# Walking a nanobody through substitutions against the NHE-RF2/LPA2 chimera

The target is the human Na(+)/H(+) exchange regulatory cofactor NHE-RF2/Lysophosphatidic acid receptor 2 chimeric protein, and the binder is a nanobody. Residues are numbered sequentially along each chain.

Target sequence: MPRLCRLVRGEQGYGFHLHGEKGRRGQFIRRVEPGSPAEAAALRAGDRLVEVNGVNVEGETHHQVVQRIKAVEGQTRLLVVDQMDSTL

Starting nanobody sequence: QVQLAETGGGLVQPGGARTLSCAASESIFRFFQMGWYRQAPGKPRELVAEITTSGSTRYGDSLKGRFTISRDNAANTVNLQMNNLAPEDTALYYCNADDIYRPGSREYWGQGTQVTVSS

Every structure and every change in binding described here was computed by a predictive model; none was measured at the bench.

## 1. R102P

R102 sits in CDR3 of the nanobody. In the starting design, the first baseline, it packed against target H17 and formed a salt bridge with target E33. The substitution put proline there.

The candidate ranked far worse in the prediction, so the baseline stayed. The model could not place P102 with confidence. Proline has no charge to pair with E33, and losing that partnership probably contributed.

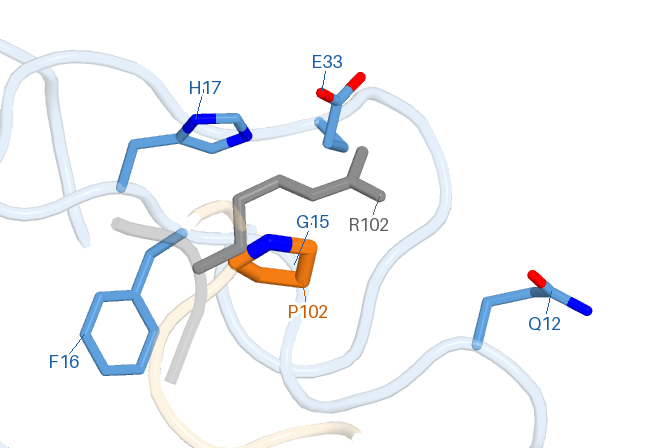
The R102P substitution, with the old side chain in gray, the new one in orange and target residues Q12, G15, F16, H17 and E33 in blue. In every panel, a dashed line is a polar contact in that particular model; the text counts only contacts that most of the models share.

## 2. G104Y

G104, also in CDR3, made only slight contact with target R9, G13, Y14 and K70. Here tyrosine replaced it, adding a large aromatic side chain where there had been none.

Predicted affinity was far lower, and the baseline was kept. No reliable position emerged for Y104. The likely reason is size: a bulky ring may not fit where glycine sat close to the target.

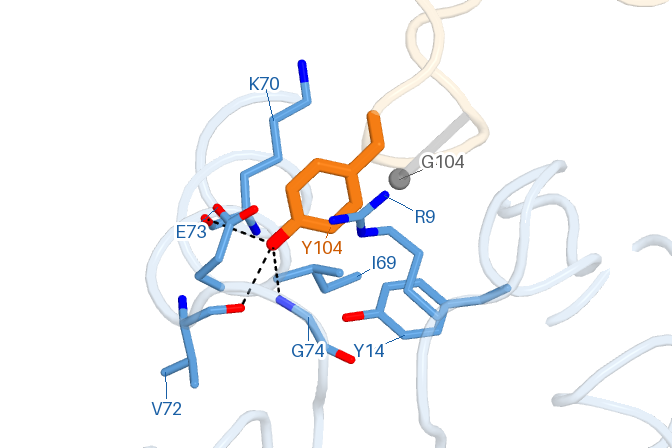
The G104Y substitution near target residues R9, Y14, I69, K70, V72, E73 and G74.

## 3. G104R

The same glycine, with the same light contacts to target R9, G13, Y14 and K70, was next replaced by arginine, which is long and positively charged.

Computed binding went down by a large margin, leaving the baseline unchanged. The placement of R104 was uncertain. Bulk may again have been the trouble, and R9 and K70 carry the same charge as the new side chain, which would not help.

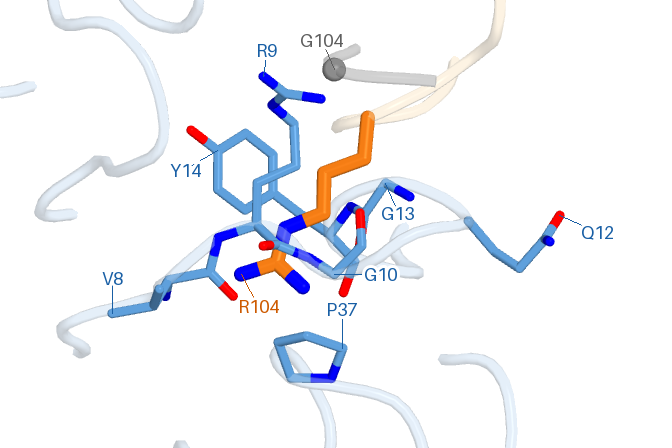
The G104R substitution, laid onto the earlier design's pose, near target residues V8, R9, G10, Q12, G13, Y14 and P37.

## 4. P103E

P103 lies between R102 and G104 in CDR3. In the baseline it packed against four nonpolar target residues: F16, L18, V66 and I69. The substitution brought in glutamate, which is negatively charged.

This was a much poorer predicted binder, and it was set aside. E103 had no dependable pose. A charge is poorly suited to nonpolar surroundings, which plausibly explains much of the drop.

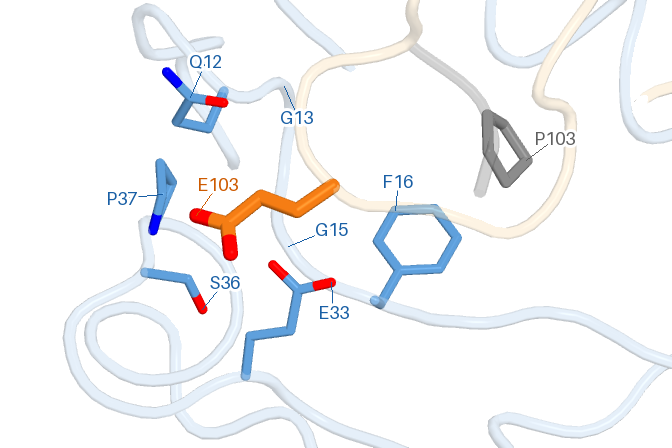
The P103E substitution, laid onto the earlier design's pose, near target residues Q12, G13, G15, F16, E33, S36 and P37.

## 5. G104S

This candidate returned to G104 and its faint contacts with target R9, G13, Y14 and K70. Serine is among the smallest side chains available, and it is polar but uncharged.

It came out far behind the baseline in the prediction and was not carried forward. The model was unsure where S104 belonged. Since serine is so small, the result suggests that there is little room for any side chain here.

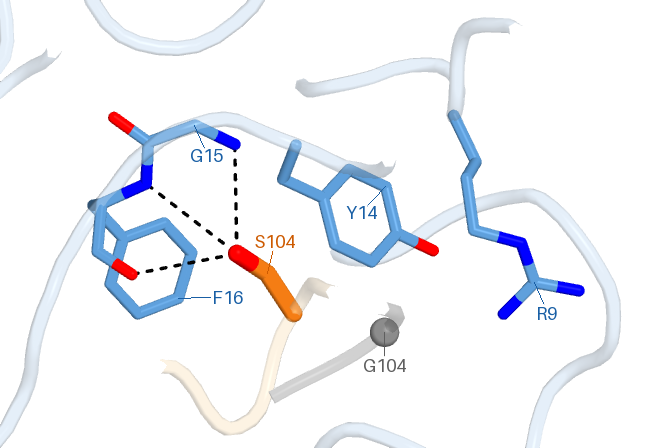
The G104S substitution near target residues R9, Y14, G15 and F16.

## 6. G104T

Threonine, slightly larger than serine, was then tried in place of G104, whose baseline contacts were still the slight ones to target R9, G13, Y14 and K70.

The candidate ranked far worse, and the baseline held. T104 could not be positioned confidently either. As with serine, even modest added size seems to be costly at this position.

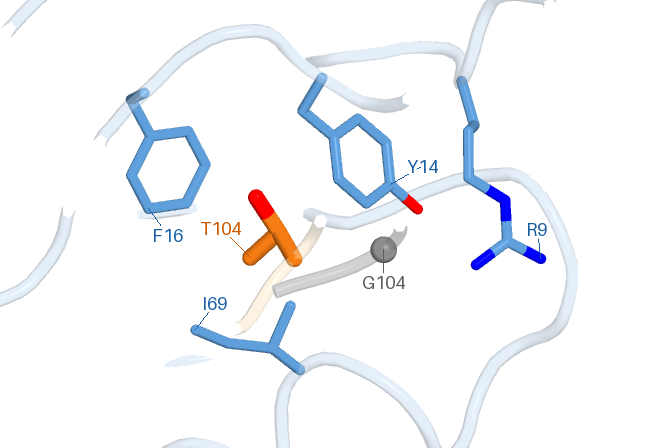
The G104T substitution near target residues R9, Y14, F16 and I69.

## 7. F31R

F31 is in CDR1, away from the CDR3 positions above. It had no steady contact with the target in the baseline. The substitution exchanged its nonpolar aromatic ring for arginine's long, charged side chain.

Predicted affinity was higher, and F31R was carried forward as part of the new baseline. R31 made just a light touch on target H17. So slight a contact does not fully explain the gain, though arginine's greater reach may have helped it get there.

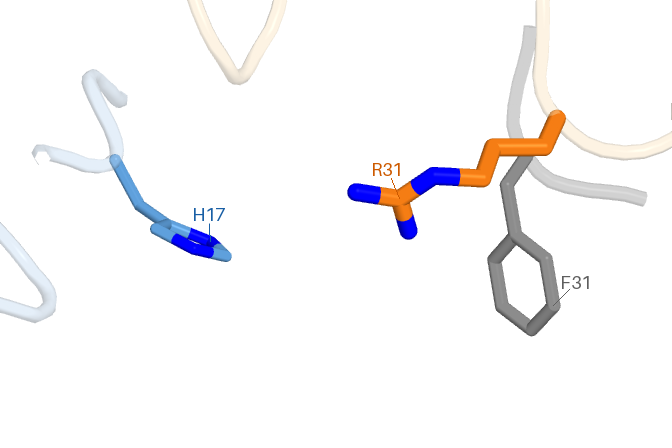
The F31R substitution near target residue H17.

## 8. P103N

With F31R in place, P103 still packed against target F16, L18, V66 and I69. Asparagine, polar but uncharged, was substituted for it.

Computed binding fell steeply, so the F31R design remained the baseline. N103 had no trustworthy placement. A polar side chain is a poor match for this nonpolar group of target residues, which probably counted against it.

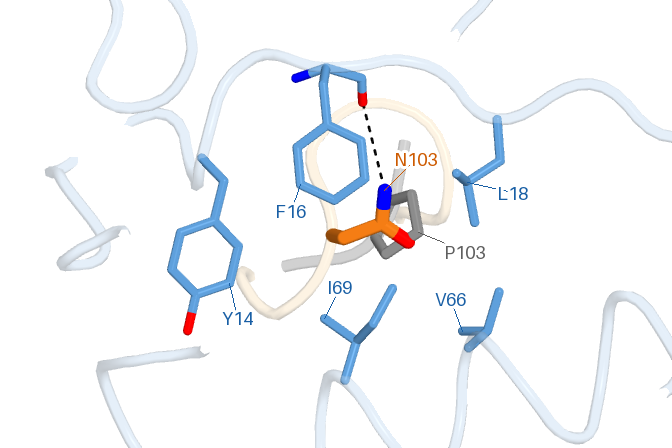
The P103N substitution near target residues Y14, F16, L18, V66 and I69.

## 9. P103Y

Tyrosine was the next replacement for P103, and the packing at stake was the same: target F16, L18, V66 and I69. Unlike asparagine, it offers a large aromatic surface, along with a polar hydroxyl.

The candidate was a far poorer predicted binder than the baseline, which did not change. The model gave no firm position for Y103. Aromatic surface did not rescue the position, perhaps because tyrosine is much larger than proline.

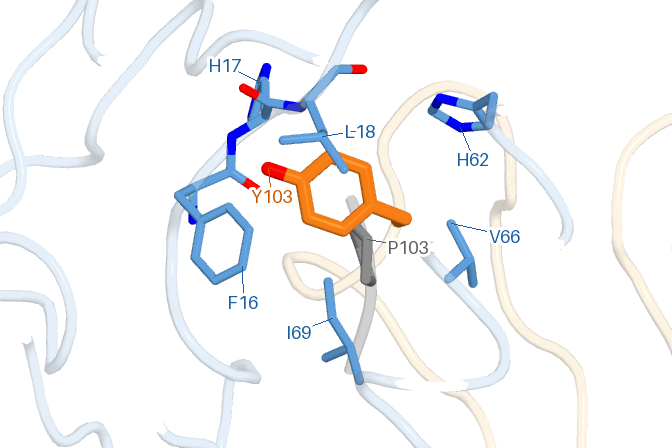
The P103Y substitution near target residues F16, H17, L18, H62, V66 and I69.

## 10. P103S

Serine tested the opposite extreme of size at P103, replacing the ring that packed on target F16, L18, V66 and I69 with a small polar side chain.

It finished well behind the baseline in the prediction and was dropped. S103 was not confidently placed. Serine has less nonpolar surface to offer these residues, a likely part of the loss.

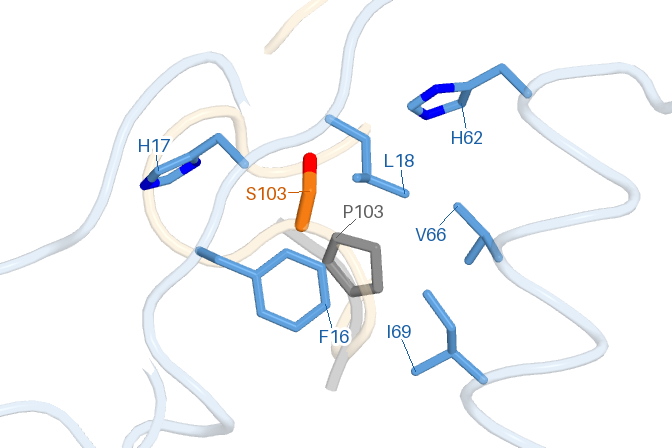
The P103S substitution near target residues F16, H17, L18, H62, V66 and I69.

## 11. P103R

Arginine came next at P103, setting a long, positively charged side chain against target F16, L18, V66 and I69.

Predicted affinity was much lower, and the baseline stayed as it was. R103 lacked a confident pose. With glutamate also far behind, charge of either sign appears unsuited to this nonpolar patch.

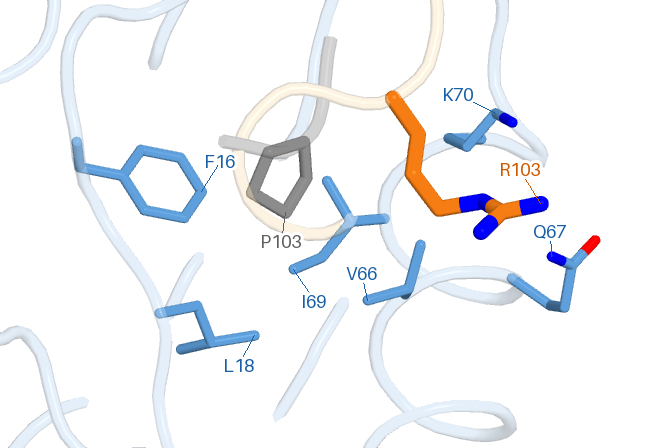
The P103R substitution, laid onto the earlier design's pose, near target residues F16, L18, V66, Q67, I69 and K70.

## 12. R102G

In the F31R baseline, R102 did more than at the start: it packed on target H17, formed a salt bridge with E33 and hydrogen-bonded to the backbone of Q12. Glycine, with no side chain, took its place.

The candidate ranked far worse and was not kept. G102 could not be placed reliably. Without a side chain, glycine cannot supply the salt bridge or the side-chain hydrogen bond, and that is the probable reason.

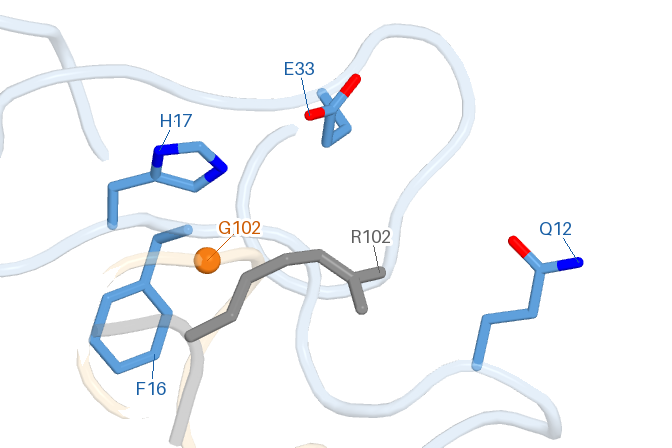
The R102G substitution near target residues Q12, F16, H17 and E33.

## 13. R106P

R106 is near the end of CDR3 and had no steady contact with the target in the baseline. Proline replaced it, exchanging a long charged side chain for a compact, uncharged one.

This candidate came out ahead in the prediction, and R106P joined F31R in the new baseline. P106 packed against target Q12, a contact that R106 had not made. That added packing may account for some of the gain.

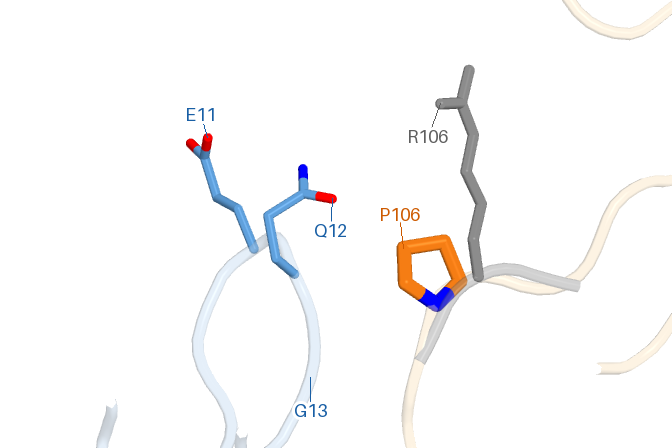
The R106P substitution near target residues E11, Q12 and G13.

## 14. I100Y

I100, in CDR3, packed on target H62 in the baseline. Tyrosine replaced this nonpolar side chain with a larger aromatic one bearing a hydroxyl.

Computed binding went down sharply, and the baseline was retained. Yet Y100 was modelled with more contacts: a hydrogen bond from its backbone to H62, packing on H63 and V66, and a hydrogen bond to Q67. These contacts do not explain the drop; they show that a longer list need not mean stronger predicted binding.

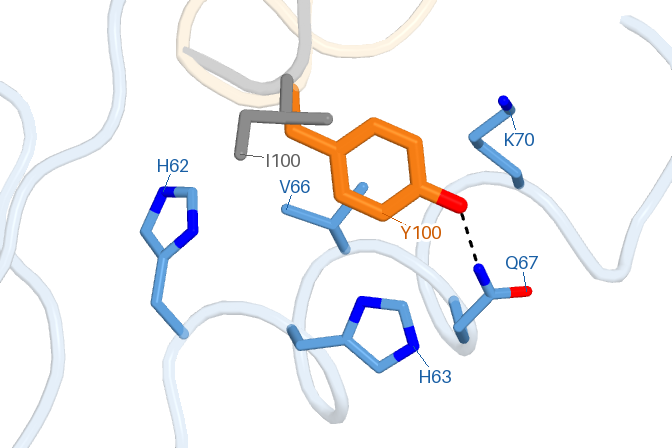
The I100Y substitution near target residues H62, H63, V66, Q67 and K70.

## 15. Y101T

Y101 is the neighboring CDR3 residue. In the baseline its backbone hydrogen-bonded to the backbone of target L18, while it also packed on H19 and H62. Threonine is much smaller and has no aromatic ring.

The candidate was a far poorer predicted binder, so the baseline stood. T101 kept the backbone hydrogen bond to L18 but lost the packing on H19 and H62. Elsewhere, R58 gained a hydrogen bond to Q67 and I100 packed on V66. Those gains did not make up the deficit, which probably reflects the lost aromatic surface.

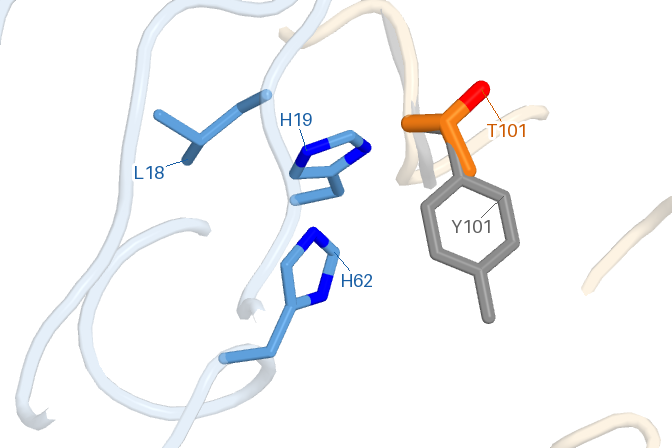
The Y101T substitution near target residues L18, H19 and H62.

## 16. G104F

Phenylalanine was placed at G104, which still touched target R9, G13, Y14 and K70 only lightly. It resembles tyrosine in size but lacks the hydroxyl.

It ranked far worse than the baseline, which was left unchanged. F104 had no settled pose. Because polar, charged and nonpolar replacements all fell far behind here, the shared feature, a side chain larger than glycine's, is the likeliest problem.

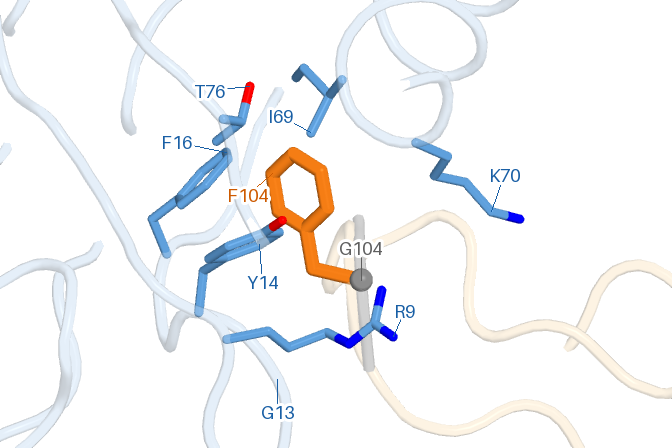
The G104F substitution, laid onto the earlier design's pose, near target residues R9, G13, Y14, F16, I69, K70 and T76.

## The final design

The overall best was F31R + R106P, which ranked far better than the starting design in the prediction. Its modelled interface carried moderate confidence.

Final nanobody sequence: QVQLAETGGGLVQPGGARTLSCAASESIFRRFQMGWYRQAPGKPRELVAEITTSGSTRYGDSLKGRFTISRDNAANTVNLQMNNLAPEDTALYYCNADDIYRPGSPEYWGQGTQVTVSS

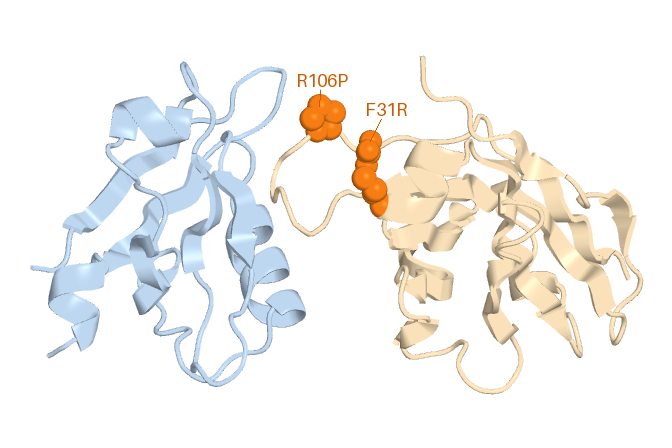
The whole final complex, with the target in pale blue, the nanobody in pale orange and the side chains that differ from the start as orange spheres.

## What this target wants from a binder

The predictions favor a CDR3-centered interface. Position 103 needs a compact, nonpolar side chain against target F16, L18, V66 and I69; proline outranked every charged, polar or large aromatic replacement tried, though no other small nonpolar residue was tested. Position 104 should stay glycine, since all five larger side chains ranked far worse.

At 102, the predictions favor arginine, which can pair with E33 and reach Q12 and H17; proline and glycine cannot replace its charge, and lysine remains untested. Position 101 appears to want an aromatic side chain against H19 and H62, as the backbone bond to L18 alone was not enough. Isoleucine is favored over tyrosine at 100, for reasons the contacts leave open.

D98 and E107 both formed salt bridges with K70, and R58 packed on H63. These suggest acidic side chains facing K70 and a basic one near H63, but none of the three was varied, so their importance is inferred only from contacts.

Positions at the edge offered room for improvement: arginine at 31 and proline at 106 each raised predicted affinity, with only modest new contacts. What to avoid is bulk at 104, charge or polarity at 103, and judging a substitution by its number of contacts alone.